Designing a helical minibinder against a Bacillus AraC family transcriptional regulator

Target sequence, which may be a single domain of the regulator: MNVNQVKQYSDIRIIEMLQYIQQCCEHITIQEMAEEFNLSQSYLSKYIARKLGKSFREIRQEIRLEKACEMLTGSNSQVDHIAAAVGYQNVEHFIRLFKKNYHLTPHQYRLKNR

Starting minibinder, 67 residues: SRREEIREKFAHIGRTLERLIRGMLAEMEGKSEKWQARIIRRYGKLFKMLYPVYQEVMEAARELAAQ

This is the structural model for those sequences.
Amino acid sequence: MNVNQVKQYSDIRIIEMLQYIQQCCEHITIQEMAEEFNLSQSYLSKYIARKLGKSFREIRQEIRLEKACEMLTGSNSQVDHIAAAVGYQNVEHFIRLFKKNYHLTPHQYRLKNR
Amino acid sequence: SRREEIREKFAHIGRTLERLIRGMLAEMEGKSEKWQARIIRRYGKLFKMLYPVYQEVMEAARELAAQ
Repeated sequence: MNVNQVKQYSDIRIIEMLQYIQQCCEHITIQEMAEEFNLSQSYLSKYIARKLGKSFREIRQEIRLEKACEMLTGSNSQVDHIAAAVGYQNVEHFIRLFKKNYHLTPHQYRLKNR
Repeated sequence: SRREEIREKFAHIGRTLERLIRGMLAEMEGKSEKWQARIIRRYGKLFKMLYPVYQEVMEAARELAAQ
């Protein structure tokens, strides 16, 4: 595809890409991003890392965990349901990631920030 | 020209940031103050992710000013 057209729109496209990741974070893959923005996966992966200083997976993880915080404090949903809703199939993995990033388990976070 | 290139970058970033802010305000509409605060917090994280883009634009502006 036309790499020059992508470069001409680069600053706008990264913000749109971030918005798209936010909207679809529970299921979005690098493949779906590449298709949506008409780019190769290799080019897109490098572009995101260069522009944002973070990988696609790191960005998706941060967004997923932040949406989990919203659900923890804004609803009574069970932790395993929240994990699935934001894109994690393994609740133990989700709890570990959440604790690593917020220094509280999801349950503890809910109690503190309710 | 280089000046026009930088001006276009600023204009593009401004329009895109405006769309992002409009999206946040639309999500907040009709929500309680607590829910609005949660939405603002999430969007704050998104704006922080865009800091390298802001830095790139500011470097270009400094380059022009140094002429």

The site is mostly helical and draws on two stretches of the target. One runs from Ser10 to Gln23, with hydrophobic Ile12, Ile15 and Leu18 among polar residues such as Glu16, Gln19 and Gln22. The other runs from Glu66 to Ser75 and carries the charges of Glu66, Lys67 and Glu70, with the C-terminal Asn113 and Arg114 nearby. The binder has two helices joined by a loop. All structures here are computed models, and the binding outcomes are predictions drawn from them, with nothing measured.

Trial 1. Y43G+M49L gives weaker predicted binding than the starting design. Both positions lie in the binder's second helix. Neither design can be placed on the target with confidence, so there are no contacts to explain the result. Glycine removes an aromatic ring and generally destabilizes a helix, which may matter, but its effect cannot be separated from that of the leucine. The starting design remains the running best.

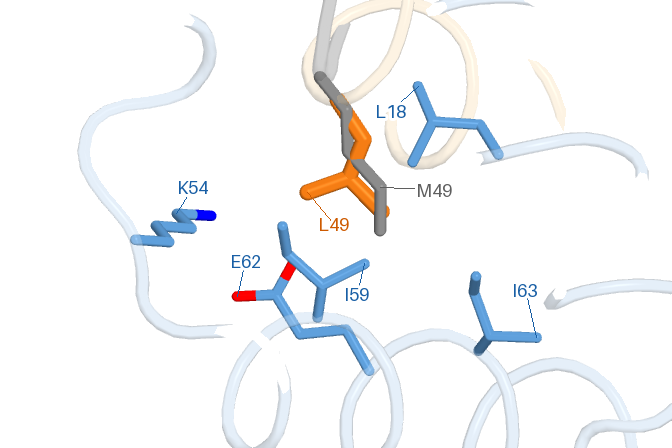
M49L with target Leu18, Ile59 and Glu62, showing the old side chain in gray, the new one in orange and target residues in blue. Throughout, dashed lines are the polar contacts of just the one model drawn; only those that persist from model to model count as bonds in the text.

Trial 2. R38A+Q55E, also in the second helix, is predicted to bind far more tightly. The binder now takes up a well-defined position, with Ala38 resting against target Glu70, while Glu55 makes no lasting contact. Alanine may let the helix approach the target closely, though the pair also makes the binder less positive, and neither mutation is tested alone. Both are carried forward.

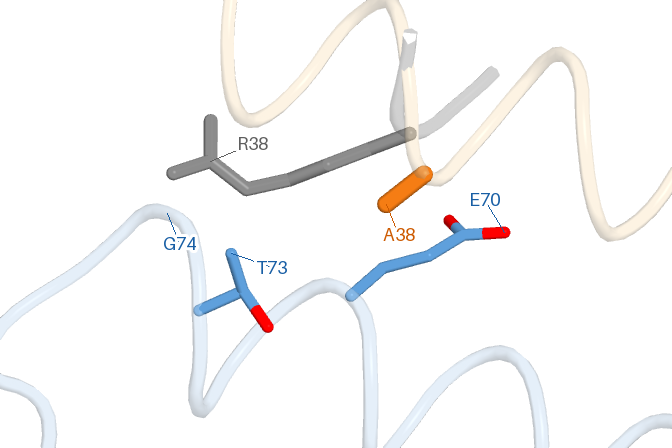
R38A beside target Glu70, Thr73 and Gly74.

Trial 3. With W35E+Y43W, predicted affinity is far lower. In the second helix of the running best, Trp35 lies against target Glu70, Gly74 and Ser75, and Tyr43 touches and hydrogen bonds to target Gln22. The variant has no reliable placement. A plausible cost is trading a broad aromatic surface for a negative charge next to Glu70, although the larger ring at 43 could contribute too. The pair is dropped.

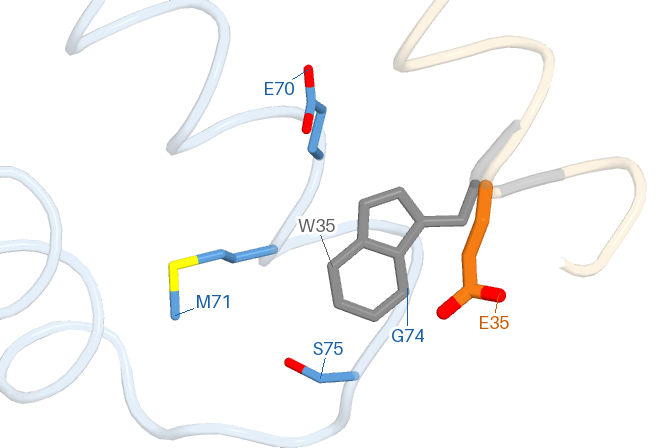
W35E with target Glu70, Met71, Gly74 and Ser75.

Trial 4. M49S makes predicted binding much stronger. Met49, in the second helix, contacts target Leu18 and Glu62, whereas with serine the binder shifts and position 49 meets Ile15. In the first helix, Ile13 gains contact with target Ile12, and Thr16 moves from target Ile15 to Ile12. The binder's loop residue Ser32 gains a hydrogen bond to the backbone of target Gly74. In exchange, binder Arg41 gives up a salt bridge to Glu66 and a hydrogen bond to Tyr109. This single mutation accounts for the gain, probably because replacing methionine lets the whole binder settle into a better fit. Ser49 joins the running best.

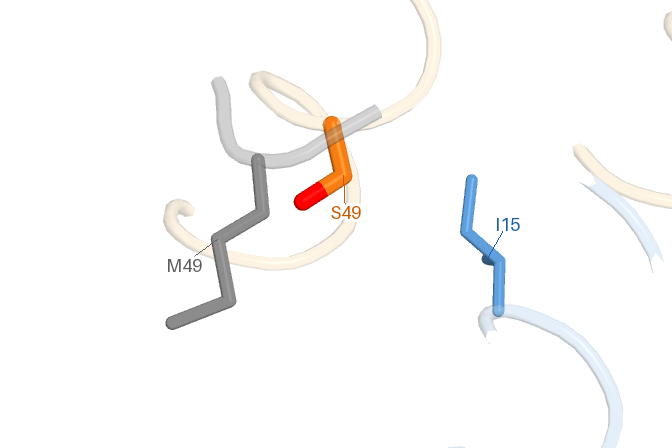
M49S near target Ile15, with the earlier binder superimposed on the variant.

Trial 5. K34W+K45R is inferior by the score. Binder Lys34, early in the second helix, touches target Thr73 and hydrogen bonds to the backbone of Asn113, and tryptophan keeps only the Thr73 contact. Further along, Arg45 preserves the salt bridge that lysine makes with target Glu66. The lost backbone bond is a reasonable suspect, though it is not isolated. A new hydrogen bond from binder Thr16 to target Glu16 and a contact from binder Ser49 to target Tyr9 do not make up the difference, so both lysines stay.

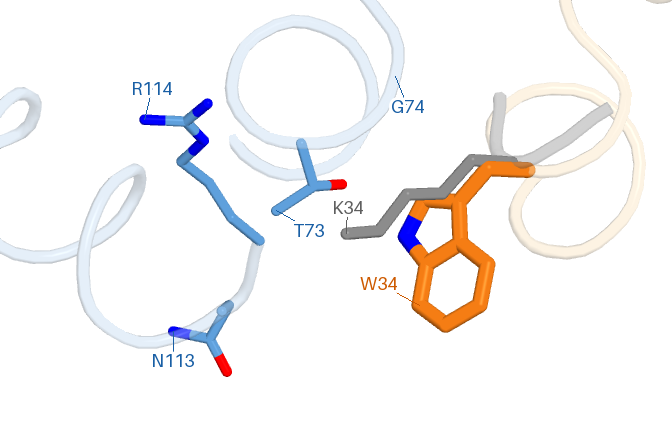
K34W among target Thr73, Gly74, Asn113 and Arg114.

Trial 6. L46W+L50W is predicted to bind far more weakly. These leucines sit a turn apart in the second helix, Leu46 against target Leu18 and Gln19, and Leu50 against Ile12 and Ile15. Trp46 keeps Leu18 but trades Gln19 for packing and a hydrogen bond with Gln22, while Trp50 still reaches both isoleucines. Around them, binder Ser49 loses target Ile15, and binder Thr16 leaves Ile12 for Glu16. The bulky rings may disturb the close fit of their neighbors even while making contacts of their own. The leucines are retained.

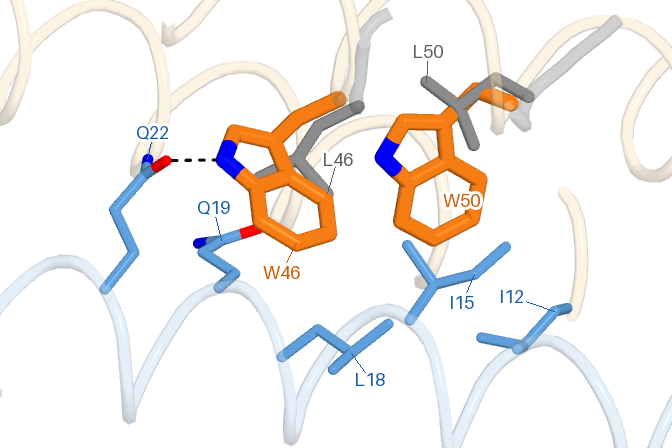
L46W+L50W facing target Ile12, Ile15, Leu18, Gln19 and Gln22.

Trial 7. Predicted affinity is lower with E5H+K9R. Neither position, early in the first helix, holds a consistent contact with the target before or after mutation. The only gain is a hydrogen bond from binder Thr16 to target Glu16, so the contacts do not explain the decline. Glu5 and Lys9 are suitably spaced to stabilize the binder's helix with a salt bridge, but its loss is only a guess. The running best is unchanged.

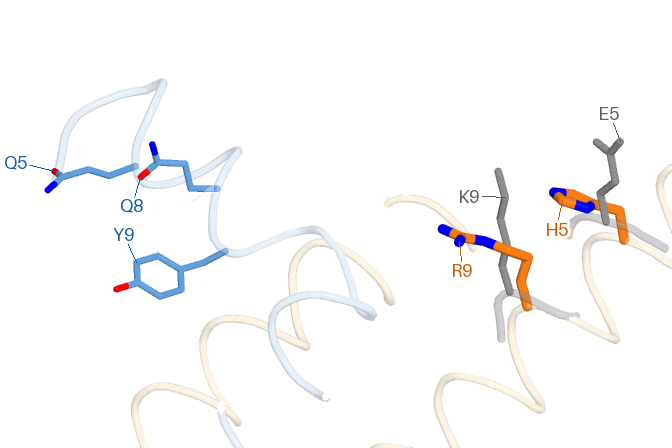
E5H+K9R shown with target Gln5, Gln8 and Tyr9.

Trial 8. A38R+S49Q leaves predicted binding about the same. Arg38 keeps alanine's contact with target Glu70, adds Thr73 and hydrogen bonds to Tyr109, while Gln49 touches target Ile15 as serine does. Binder Leu20 also reaches Ile15, and binder Glu27 no longer sits close to the like charge of target Glu70. These apparent gains bring no net benefit. Since arginine is the original residue at 38, the result also cautions against reading trial 2 as a strict need for a small side chain. Ala38 and Ser49 remain.

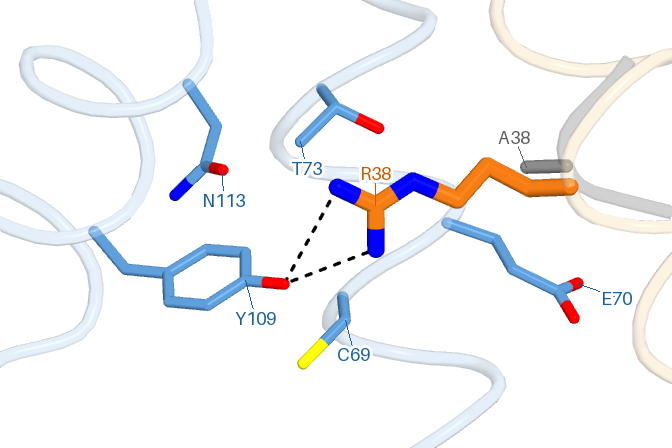
A38R with target Glu70, Thr73 and Tyr109.

Trial 9. T16V+P52T is superior by the score. In the first helix, Val16 keeps threonine's contact with target Ile12 and adds packing against Glu16. In the second, Thr52 meets target Ser10, where proline has no lasting contact. The close approach of binder Glu27 to target Glu70 also disappears, though that brings no net gain in trial 8. Valine swaps a hydroxyl for a methyl group, which should suit an isoleucine neighbor, and removing proline may make the helix more regular. Either could be responsible, and both enter the running best.

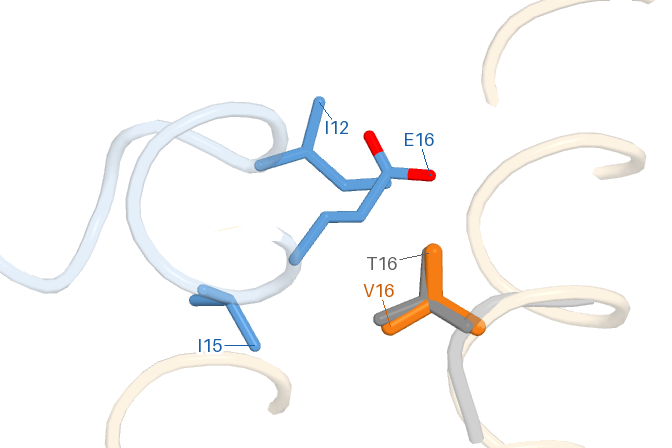
T16V next to target Ile12, Ile15 and Glu16.

Trial 10. With S49D, predicted affinity is essentially unchanged. Aspartate touches target Ile15 just as serine does. Elsewhere, binder His12 gains packing and a hydrogen bond with target Tyr9, and binder Thr52 reaches target Lys7, to no clear advantage. Together with the glutamine in trial 8, this suggests that position 49 accepts several polar side chains and does not depend on the serine hydroxyl. Ser49 is kept.

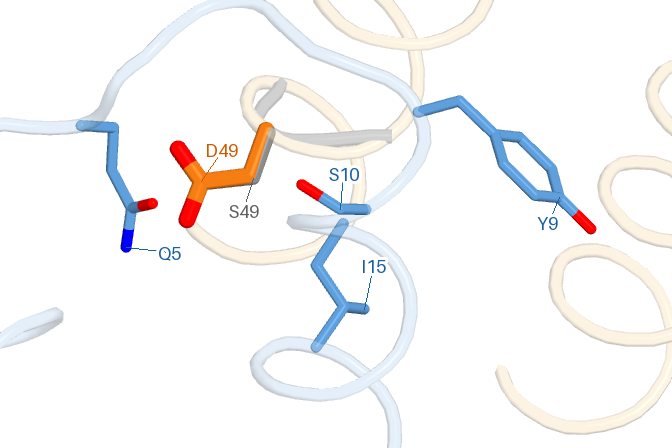
S49D with target Gln5, Tyr9, Ser10 and Ile15.

Trial 11. Predicted binding is far weaker for K45L+L46H. In the running best, Lys45 forms a salt bridge with target Glu66 and Leu46 lies against target Leu18 and Gln19, but the variant cannot be docked with confidence. Leucine cannot pair with a carboxylate, and histidine is a more polar partner for Leu18. Each mutation therefore plausibly spoils a chemical match, in unknown proportions, and neither is adopted.

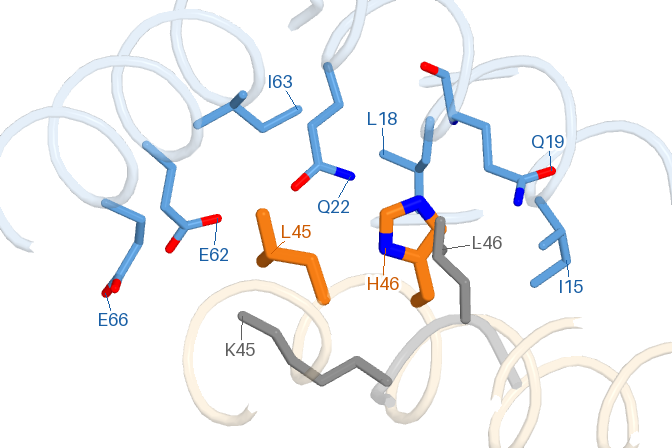
K45L+L46H opposite target Leu18, Gln19, Gln22 and Glu66.

Trial 12. I13V+L50N is far inferior by the score. Binder Ile13 and Leu50 converge on target Ile12 from different helices, and Leu50 also covers Ile15. After mutation, no dependable binding arrangement emerges. Valine trims a carbon from one side of this cluster, while asparagine puts a polar amide against side chains that offer it no hydrogen bond. The latter looks more disruptive on chemical grounds, though the pair does not prove it. Both are discarded.

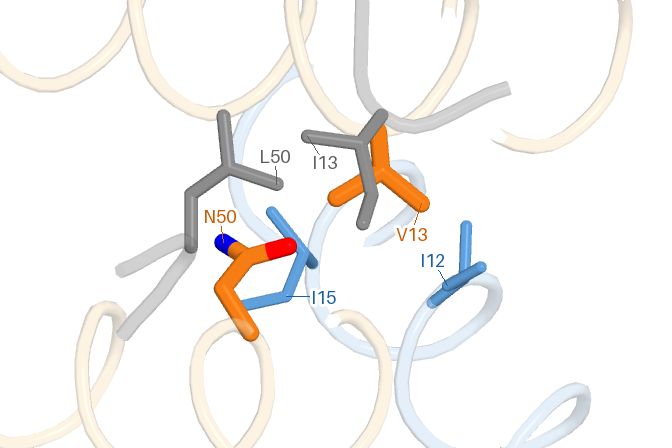
I13V+L50N around target Ile12 and Ile15.

Trial 13. V16I+Y43Q has a much lower predicted affinity. Beforehand, binder Val16 sits against target Ile12 and Glu16, while Tyr43 only grazes Gln19, Gln22 and Gln23. Afterward, the binder's position is uncertain. Those contacts do not readily explain so large a loss. Isoleucine may crowd a snug spot, or tyrosine may support the binder's own structure more than its light target contact suggests. Val16 and Tyr43 stay.

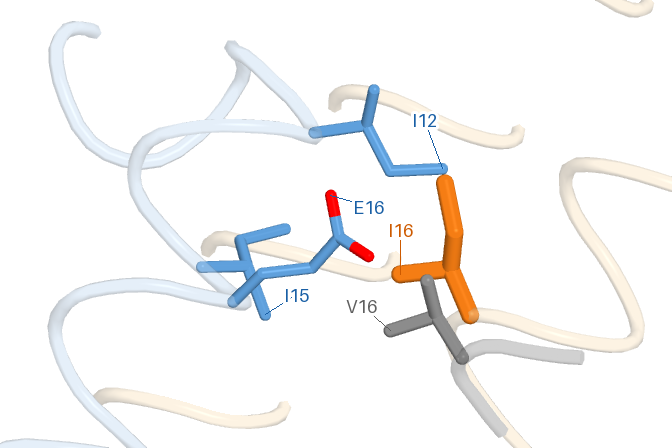
V16I with target Ile12, Ile15 and Glu16, the variant overlaid on the earlier design.

Trial 14. S32L+A38N is predicted to bind much more weakly. The running best uses Ser32 in its loop to hydrogen bond to the backbone of target Gly74, and Ala38 to contact Glu70. The variant finds no convincing position. A leucine side chain cannot make that hydrogen bond, and asparagine is less favorable in a helix than either alanine or the arginine tolerated in trial 8. Either effect could contribute, and the pair is left behind.

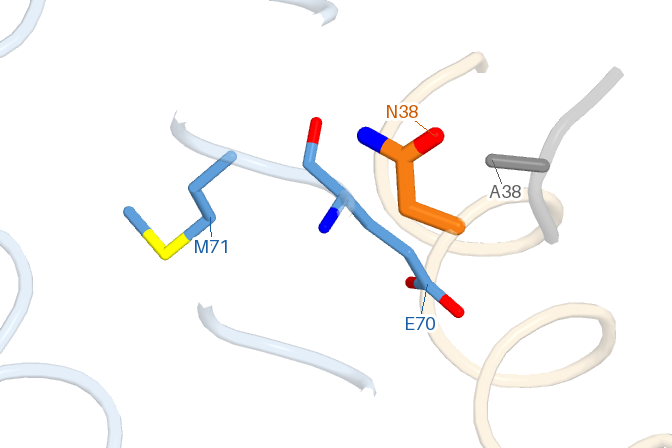
A38N near target Glu70 and Met71, the variant overlaid on the earlier design.

Trial 15. For L20Y+S49D, predicted binding is much weaker. Leu20, in the first helix, rests on target Ile15 and Gln19. In a shifted complex, Tyr20 touches target Asp11 and Ile15 and hydrogen bonds to the Asp11 backbone and to target Lys51. Position 49 leaves Ile15 and merely brushes target Arg50. Binder Arg19 loses its backbone hydrogen bond to target Gln19, while binder Leu46 and Leu50 lose Gln19 and Ile15, respectively. Because S49D alone is neutral in trial 10, tyrosine is the likely cause, alone or in combination with aspartate. Its new bonds seem to come at the expense of established packing, and the running best stands.

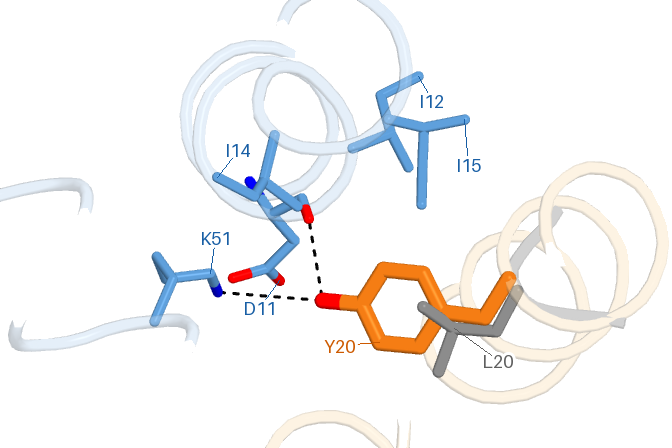
L20Y with target Asp11, Ile15 and Lys51, the earlier binder superimposed on the variant.

Trial 16. E56L is about level by the score. This position, late in the second helix, only skims target Ser10 as either glutamate or leucine. A hydrophobic side chain presumably has little to bury at this edge of the interface, and the charge appears dispensable. Glu56 remains.

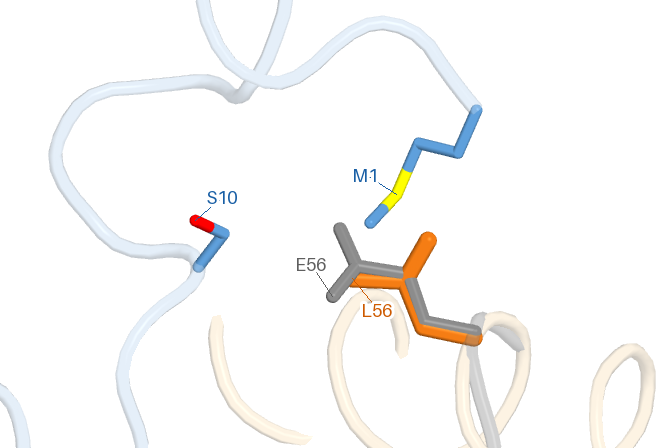
E56L shown with target Met1 and Ser10.

Trial 17. L46V+L50T gives a far lower predicted affinity. The leucines' packing against target Ile12, Ile15, Leu18 and Gln19 dwindles to glancing contacts, from Val46 to Ile15 and Gln22 and from Thr50 to Ile15. Binder Arg42 also loses its packing against target Glu66. New contacts from binder His12 to Glu16 and Tyr43 to Gln22, plus a salt bridge from binder Glu27 to target Lys67, do not compensate. The shorter, beta-branched side chains probably underfill the hydrophobic patch, and both favor a helix less than leucine does. Neither is kept.

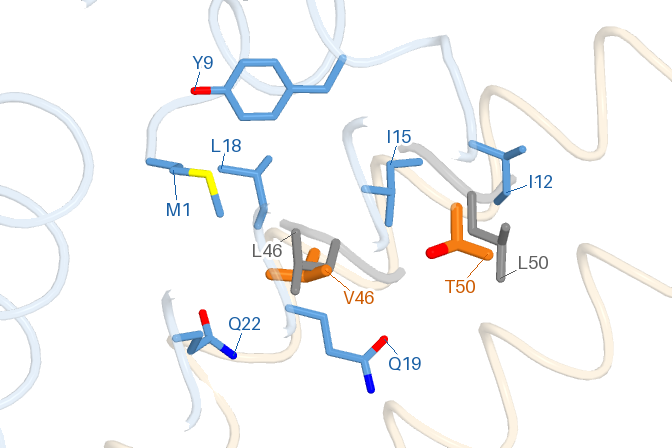
L46V+L50T facing target Ile12, Ile15, Leu18, Gln19 and Gln22.

The best design overall is the one from trial 9. It carries T16V+R38A+M49S+P52T+Q55E, has a confidently modeled interface, and is predicted to bind far more tightly than the starting design.

Final sequence: SRREEIREKFAHIGRVLERLIRGMLAEMEGKSEKWQAAIIRRYGKLFKSLYTVYEEVMEAARELAAQ

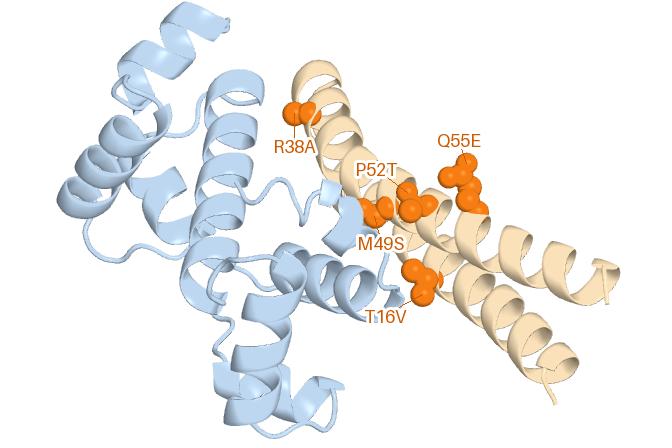
The whole final complex, with the target in pale blue, the binder in pale orange and side chains that differ from the start as orange spheres.

Against this target, the predictions favor medium-sized aliphatic side chains over the patch formed by Ile12, Ile15 and Leu18. The binder supplies Ile13, Val16 and Leu20 from its first helix and Leu46, Leu50 and Val53 from its second. Leucine is the best residue tried at 46 and 50, where paired mutations to larger, smaller or more polar residues all fare much worse. Next to them, position 49 prefers serine to methionine and tolerates other polar residues, and the favored design has threonine in place of proline at 52.

Around that patch, the models favor complementary charges and hydrogen bonds to the target backbone. Binder Arg19, Arg42 and Lys45 pair with target Glu16, Glu70 and Glu66, respectively, although those two arginines are never varied. Binder Ser32 and Lys34 bond to the backbone at target Gly74 and Asn113, and Trp35 spreads its ring over Glu70, Met71, Gly74 and Ser75. On the evidence of paired mutations, the predictions favor keeping these residues and Tyr43, and avoiding bulky aromatics at binder positions 20, 46 and 50. Extra polar contacts do not rescue predicted binding when the central hydrophobic packing is lost.